# Designing a minibinder against a bacterial DUF302 protein

The target is a bacterial DUF302 domain-containing protein.

Target sequence: MDFDYTTTSSKDFDQAVQAVQDEVVKAGMRVLHIHDVQETLGNKGFKREPFKIIEFCNAKDAYDFLKIDIKIGLCLPCKINVYIKDGPASAEASAGKQTFISAMRPIILPQFFPDADFGERPKEIDQIIQGIVNNAK

Starting binder sequence: GSLSDAASRRRLLQAYVFLNEFQHRLLYGDDGEAAREEVFKEAMELAKDLLKEMKDDPERRDLVKQMFGSFFDQMLPDRLAEFQAMVARQ

Structure prediction before any mutation:
Amino acid sequence: MDFDYTTTSSKDFDQAVQAVQDEVVKAGMRVLHIHDVQETLGNKGFKREPFKIIEFCNAKDAYDFLKIDIKIGLCLPCKINVYIKDGPASAEASAGKQTFISAMRPIILPQFFPDADFGERPKEIDQIIQGIVNNAK
Amino acid sequence: GSLSDAASRRRLLQAYVFLNEFQHRLLYGDDGEAAREEVFKEAMELAKDLLKEMKDDPERRDLVKQMFGSFFDQMLPDRLAEFQAMVARQ
């Protein structure tokens, strides 16, 4: 099983970040917070390319998961990362900086919580998140 | 020896929690290269320990490699090659 769903985007960094936010809202969820990793690390003297962590939730799903096992809170909220990564410098002539969109897959949760009965919910959320990523890229 | 199924799952959750802690330390913890190096060493040692503990469980070993690979690729990309080299020796 794959831990994450990661793809490249044809959009520039800012456009991809906005597209992810728009798709999260379109899917009926709320963006809770966006961490600007480049700025945060830059303030500490570590230079890197753009990177944002977009935290989001569906309140009903969060409530339901926490009722199943309060320790599931260690894995919440959902997040989608948008970051610029240098293509392999030794790679093809078209290899430049690429926009990536990456999401941890909710179908991992049953691996962490074998005694919890999630039903079909992790698979349903996994499909929603893949839809968000595919529409935003 | 290899872990039982239940013990392996608990270790996977612990790994996930530690990776979030490592991310938090890189973003919001102590400044400077020494603090960053400490996170790198701790993440490498944890990954190595998990791979040894799960030596007879190829699916869980693959999941550990993916979890830590994703962490290095996104949070410590300059050290990803060192992680990949360690994995190849396991």

Every structure and binding effect described here is computed, and none is measured.

## Helix 3 and the target's strands and N-terminus

Trial 1 makes the replacement Q74T in binder helix 3. Gln74 lies against the target's Phe51 and Tyr83 and hydrogen-bonds to its Asn81 and Ser102. Under Q74T, predicted binding is worse, so the starting design remains the parent sequence, the one on which new replacements are made.

Thr74 keeps the aromatic contacts and a backbone hydrogen bond to target Arg48, but loses the bonds to Asn81 and Ser102. Threonine is probably too short to reach these polar groups.

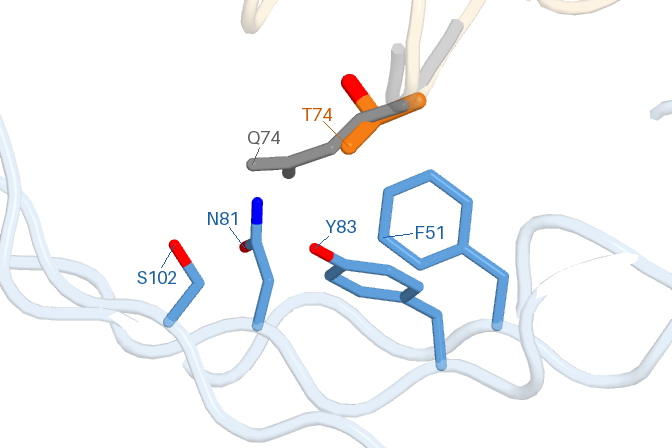
Q74T beside target Phe51, Asn81, Tyr83 and Ser102, with the old side chain gray, the new one orange and target residues blue. Here and below, any dashes link polar atoms that lie close in one sampled model; the text goes by what most predictions agree on, which may be fewer bonds.

Trial 2 combines R60L and D73L, both in helix 3. Binder Arg60 grazes target Gln111, while Asp73 forms a salt bridge with target Lys85. For this pair, the model expects binding to fall sharply.

Leu60 has no lasting contact, and Leu73 rests on target Tyr83 and Lys85 without pairing with the charge. Binder Arg9 and Gln74 also lose hydrogen bonds to target Pro110 and Ser102, respectively. The missing salt bridge is a plausible cause, but either replacement could be responsible.

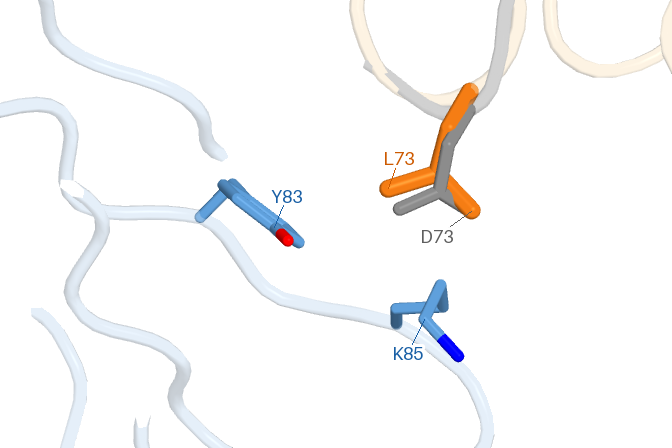
D73L with target Tyr83 and Lys85.

Trial 3 pairs L26D in helix 1 with Q66H in helix 3. Binder Leu26 brushes target Leu41 and Lys44. Gln66 hydrogen-bonds to the backbone of target Met1 and Phe3 and leans on Asp2 and Phe3. The pair is worth a look because it is predicted to impair binding severely.

The complex cannot be modelled with confidence, so the new contacts are unknown. Histidine may fail to reproduce glutamine's hydrogen bonds, or aspartate may be poorly tolerated at a formerly nonpolar site.

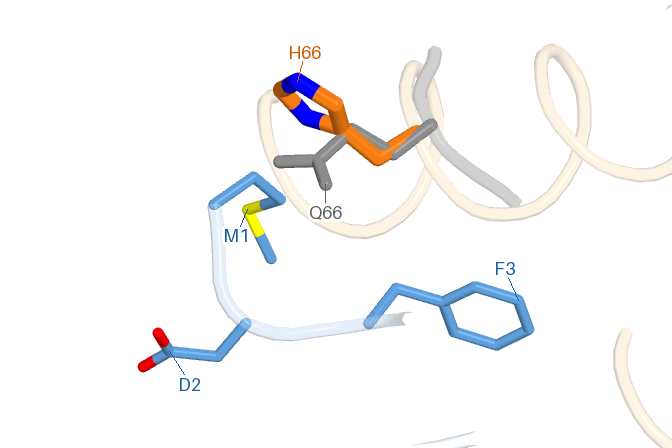
Q66H with target Met1, Asp2 and Phe3.

## Around the target's Phe46 and Phe3

Trial 4 makes R36Q in helix 2 and E82D in helix 4. Binder Arg36 lies against target Phe46, and Glu82 has no steady partner on the target. When both are introduced, the modelled complex is tighter, and this design becomes the parent sequence.

Gln36 still touches Phe46, and Asp82 stays out of contact. Target Lys44 gains hydrogen bonds to the backbone of binder Leu26 and Leu27 while losing that to Asp30, and binder Tyr28 settles against target His35. Better seating of the end of helix 1 may explain the gain, though neither replacement can be credited alone.

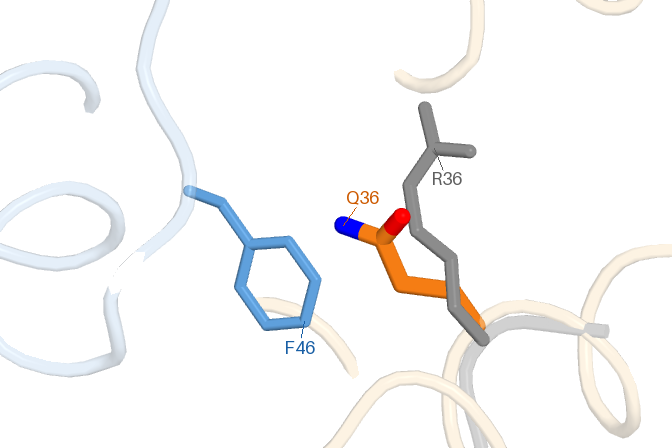
R36Q with target Phe46.

Trial 5 tests L63Y in helix 3, where the binder's leucine rests on target Phe3. Under L63Y, computed binding is much worse, and leucine is retained.

Tyr63 touches target Met1 as well as Phe3, and binder Tyr16 now reaches target Ile108. These added contacts do not explain the loss. One possibility is that a larger ring with a polar hydroxyl fits poorly in space suited to leucine.

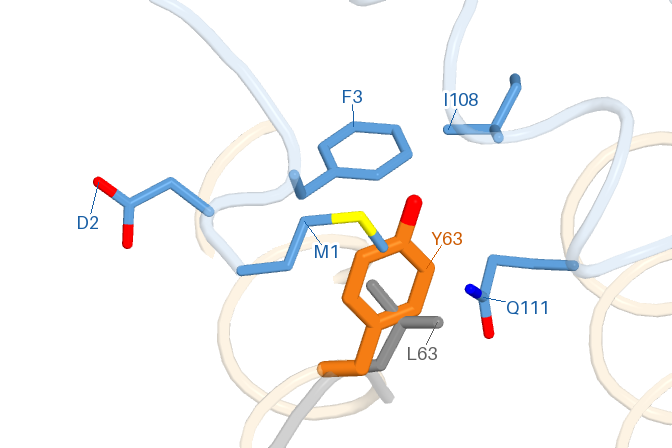
L63Y with target Met1, Asp2, Phe3, Ile108 and Gln111.

Trial 6 combines D62W and M75D in helix 3. Binder Asp62 only skims target Met1, whereas Met75 lies on target Phe51. For these replacements, the model expects binding to drop steeply.

No reliable binding geometry emerges. Placing a carboxylate against a phenyl ring would carry a cost in lost hydration, which makes Asp75 a suspect, but the bulky tryptophan may also contribute.

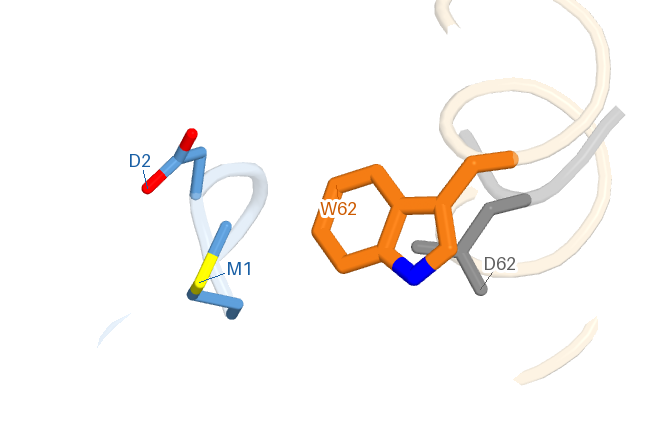
D62W with target Met1 and Asp2.

Trial 7 makes D5S in helix 1 and E33A in helix 2. Binder Asp5 has no persistent target contact, and Glu33 lightly touches target Phe46. The pair is of interest because it hardly moves predicted binding, and the parent sequence stands.

Ser5 remains out of contact, while Ala33 sits against Phe46. Binder Asp31 loses its salt bridge to target Lys44, and Arg9 its hydrogen bond to target Pro110. The gain and losses may cancel, or each may be minor.

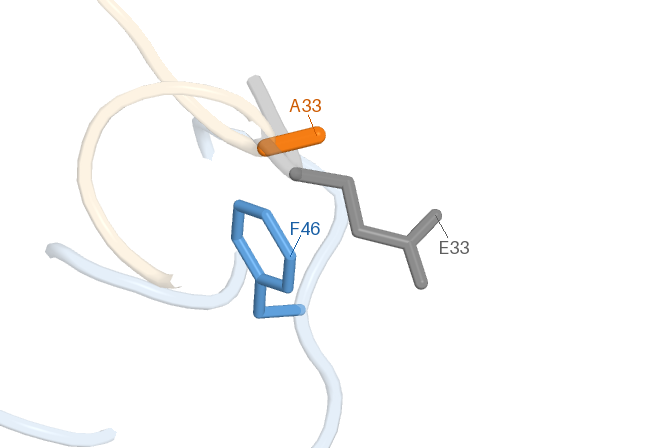
E33A with target Phe46.

## The rim of the interface and positions beyond it

Trial 8 pairs N20H in helix 1 with R60A in helix 3. Binder Asn20 makes glancing contact with target Leu74 and Lys79, as Arg60 does with target Gln111. When the pair is introduced, the predicted complex is far weaker.

His20 hydrogen-bonds to Lys79, Ala60 has no steady contact, and binder Arg9 loses its bond to target Pro110. Both trials that remove Arg60 fare badly, hinting that it matters more than its light contact suggests, but each includes another replacement.

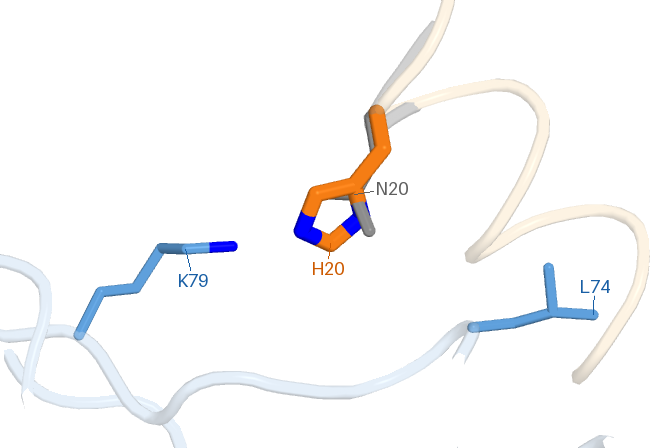
N20H with target Leu74 and Lys79.

Trial 9 tests E42G in helix 2, where the binder's glutamate has no stable contact with the target. Under E42G, predicted binding is better, and the replacement joins the parent sequence.

Gly42 makes no steady contact either. Binder Asp31 loses its salt bridge to target Lys44, and Gln74 its hydrogen bond to target Ser102, so both links appear dispensable. The contacts do not account for the improvement, which might arise from altered charge or helix arrangement.

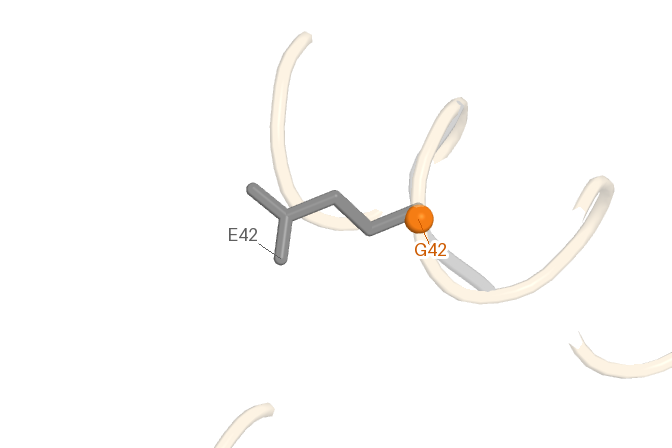
E42G, with no target residue close enough to draw.

Trial 10 makes S8K in helix 1 and A81P in helix 4. Neither original binder residue holds a contact with the target. For this pair, the model expects binding to stay about level, and the parent sequence is unchanged.

Lys8 and Pro81 also stay off the target. Binder Ala6 gains a contact with target Pro114, apparently too little to shift the outcome.

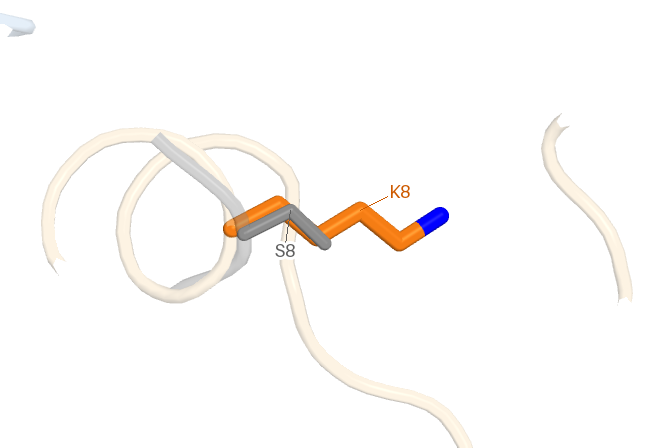
S8K, with no target residue near enough to show.

## Helices 1 and 3 around the target's Phe112

Trial 11 combines M67F and M75F in helix 3. In the parent sequence, Met67 lies on target Phe3 and Met75 on target Phe51. The pair deserves a look because it greatly impairs computed binding.

Both rings keep those partners. Phe67 adds target Ile108 and Phe112, and Phe75 adds target Ile53, while binder Leu63 shifts from target Phe3 to Ile108. Rigid rings may disturb a fit that flexible methionines allow, although the two sites are not tested separately. As with L63Y, touching more of the target does not ensure a better prediction.

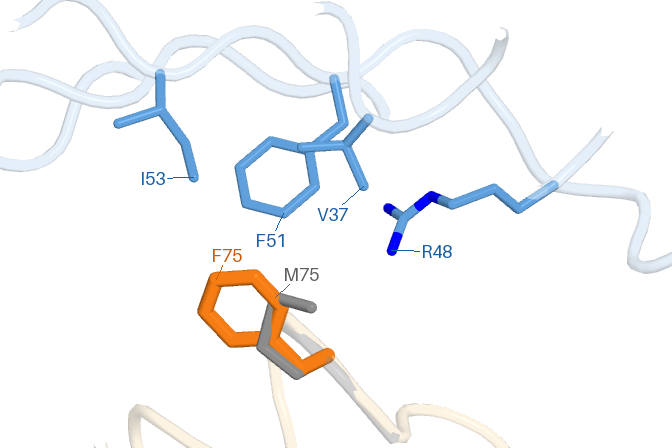
M75F with target Val37, Arg48, Phe51 and Ile53.

Trial 12 pairs F22G in helix 1 with A81P in helix 4. Neither Phe22 nor Ala81 of the binder consistently touches the target. When both replacements are introduced, the modelled complex is tighter, and both enter the parent sequence.

The new residues stay out of contact, but binder Ala6 meets target Pro114, Met67 reaches target Phe112, and Ser70 hydrogen-bonds to target Asp4. Removing a large ring may let the helices settle differently. The neutral result with A81P in trial 10 points toward F22G, but S8K was also present there, so the credit remains uncertain.

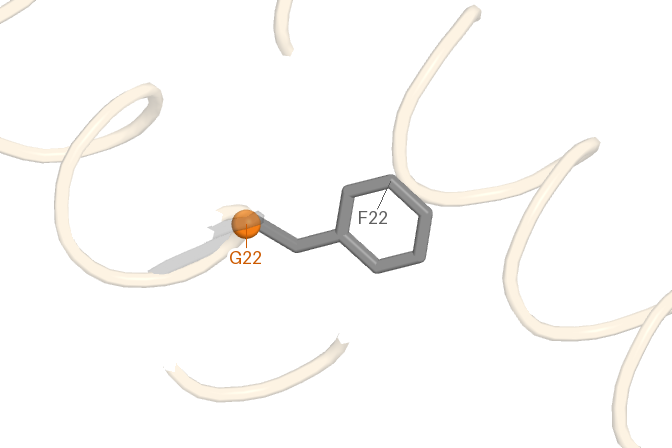
F22G, with no target residue within drawing distance.

Trial 13 makes L12K in helix 1 and P77E in helix 4. Binder Leu12 rests against target Phe112, and Pro77 just reaches target Arg48. Under these replacements, predicted binding is far worse, and neither is kept.

Lys12 still touches Phe112 and hydrogen-bonds to target Gln111, while Glu77 forms a salt bridge with target Lys85. However, binder Gln66 no longer leans on target Phe3, and Met67 leaves Phe112. The new polar links may be poor compensation for a charge beside this aromatic patch, or losing the proline may alter the binder's shape.

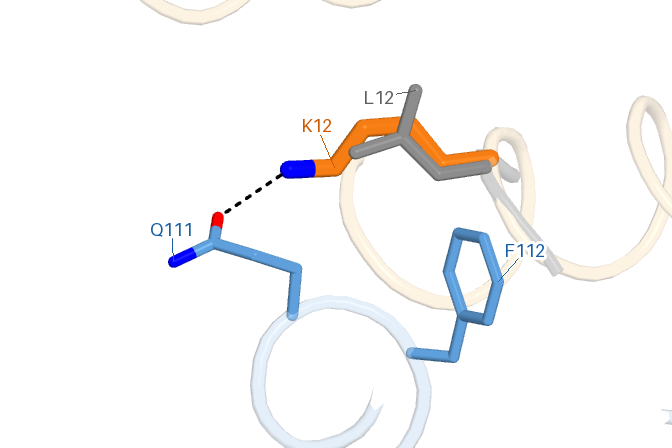
L12K with target Gln111 and Phe112.

## Helices 1 and 2 away from the contact surface

Trial 14 tests E21A in helix 1, where the binder's glutamate has no regular target partner. For E21A, the model expects binding to hold, and the parent sequence is retained.

Ala21 gains no contact and the interface is unchanged, suggesting that this charge contributes little.

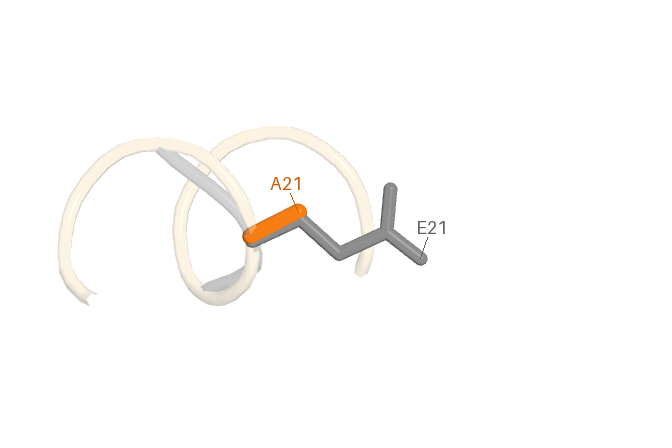
E21A, with no target residue close enough to appear.

Trial 15 combines E38D and L46F in helix 2. Neither Glu38 nor Leu46 of the binder steadily engages the target. The pair is worth noting because it leaves predicted binding about where it was, and it is not carried forward.

Neither new side chain picks up a target contact, which probably explains the tolerance.

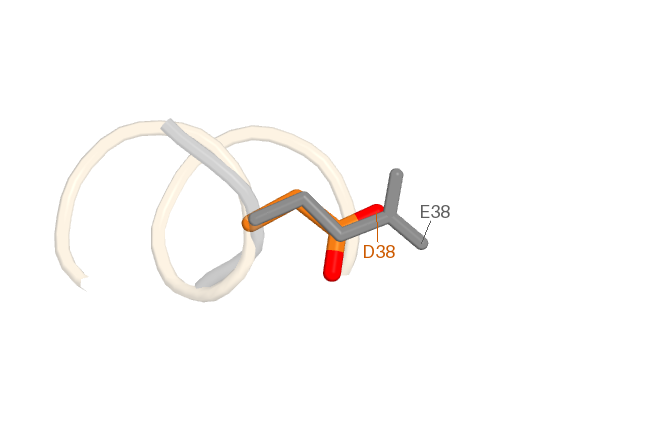
E38D, with no target residue near enough to draw.

Trial 16 makes L46F alone, again replacing a binder leucine that lies off the interface. When L46F is introduced, the computed complex is about as tight as before, and the parent sequence stays.

The new ring has no lasting target contact, although binder Met67 slips off target Phe112. Taken with trial 15, this suggests that neither L46F nor E38D has much effect.

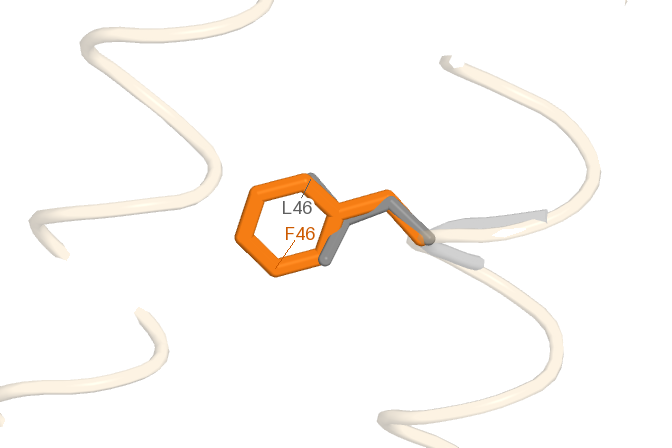
The binder's L46F, with no target residue close enough to show.

## The interface as a whole

The best design is that of trial 12, carrying F22G, R36Q, E42G, A81P and E82D. It is predicted to bind far better than the starting design, and its interface is modelled with confidence.

Final binder sequence: GSLSDAASRRRLLQAYVFLNEGQHRLLYGDDGEAAQEEVFKGAMELAKDLLKEMKDDPERRDLVKQMFGSFFDQMLPDRLPDFQAMVARQ

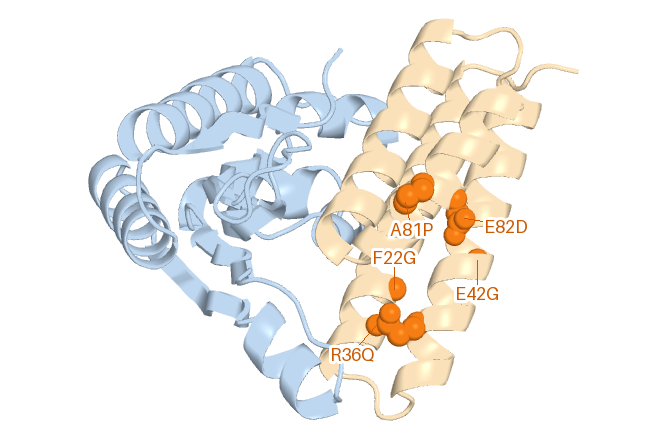
The final complex, with the target pale blue, the binder pale orange and side chains that differ from the start as orange spheres.

The predictions favor a binder that covers the target's aromatic residues with well-fitted, largely nonpolar side chains. Binder Leu12, Leu13, Tyr16, Leu63 and Met67 together cover target Phe3, Phe112 and Phe113, while Met75 meets target Phe51. At the end of helix 1, binder Leu27 lies on target Val37, Thr40 and Leu41, Tyr28 hydrogen-bonds to target His35, and the nearby backbone engages target Lys44. Binder Leu13, Tyr16, Leu27 and Tyr28 are never replaced, so their roles rest on the modelled structure alone.

Around these patches, the predictions favor polar side chains of suitable reach and charge: Gln66 for the target's N-terminal backbone, Gln74 for target Asn81, and Asp73 for target Lys85. Binder Arg9 and Arg10 engage the target's Pro110 backbone and Asp115, respectively, and Arg60 may also be worth keeping.

The predictions disfavor threonine at binder position 74 and tyrosine at 63. Less directly, the paired trials argue against charges at 12, 26 or 75 and against phenylalanines at both 67 and 75. The favored designs keep the central side chains and vary the surrounding scaffold: of the replacements retained, only Gln36 steadily touches the target.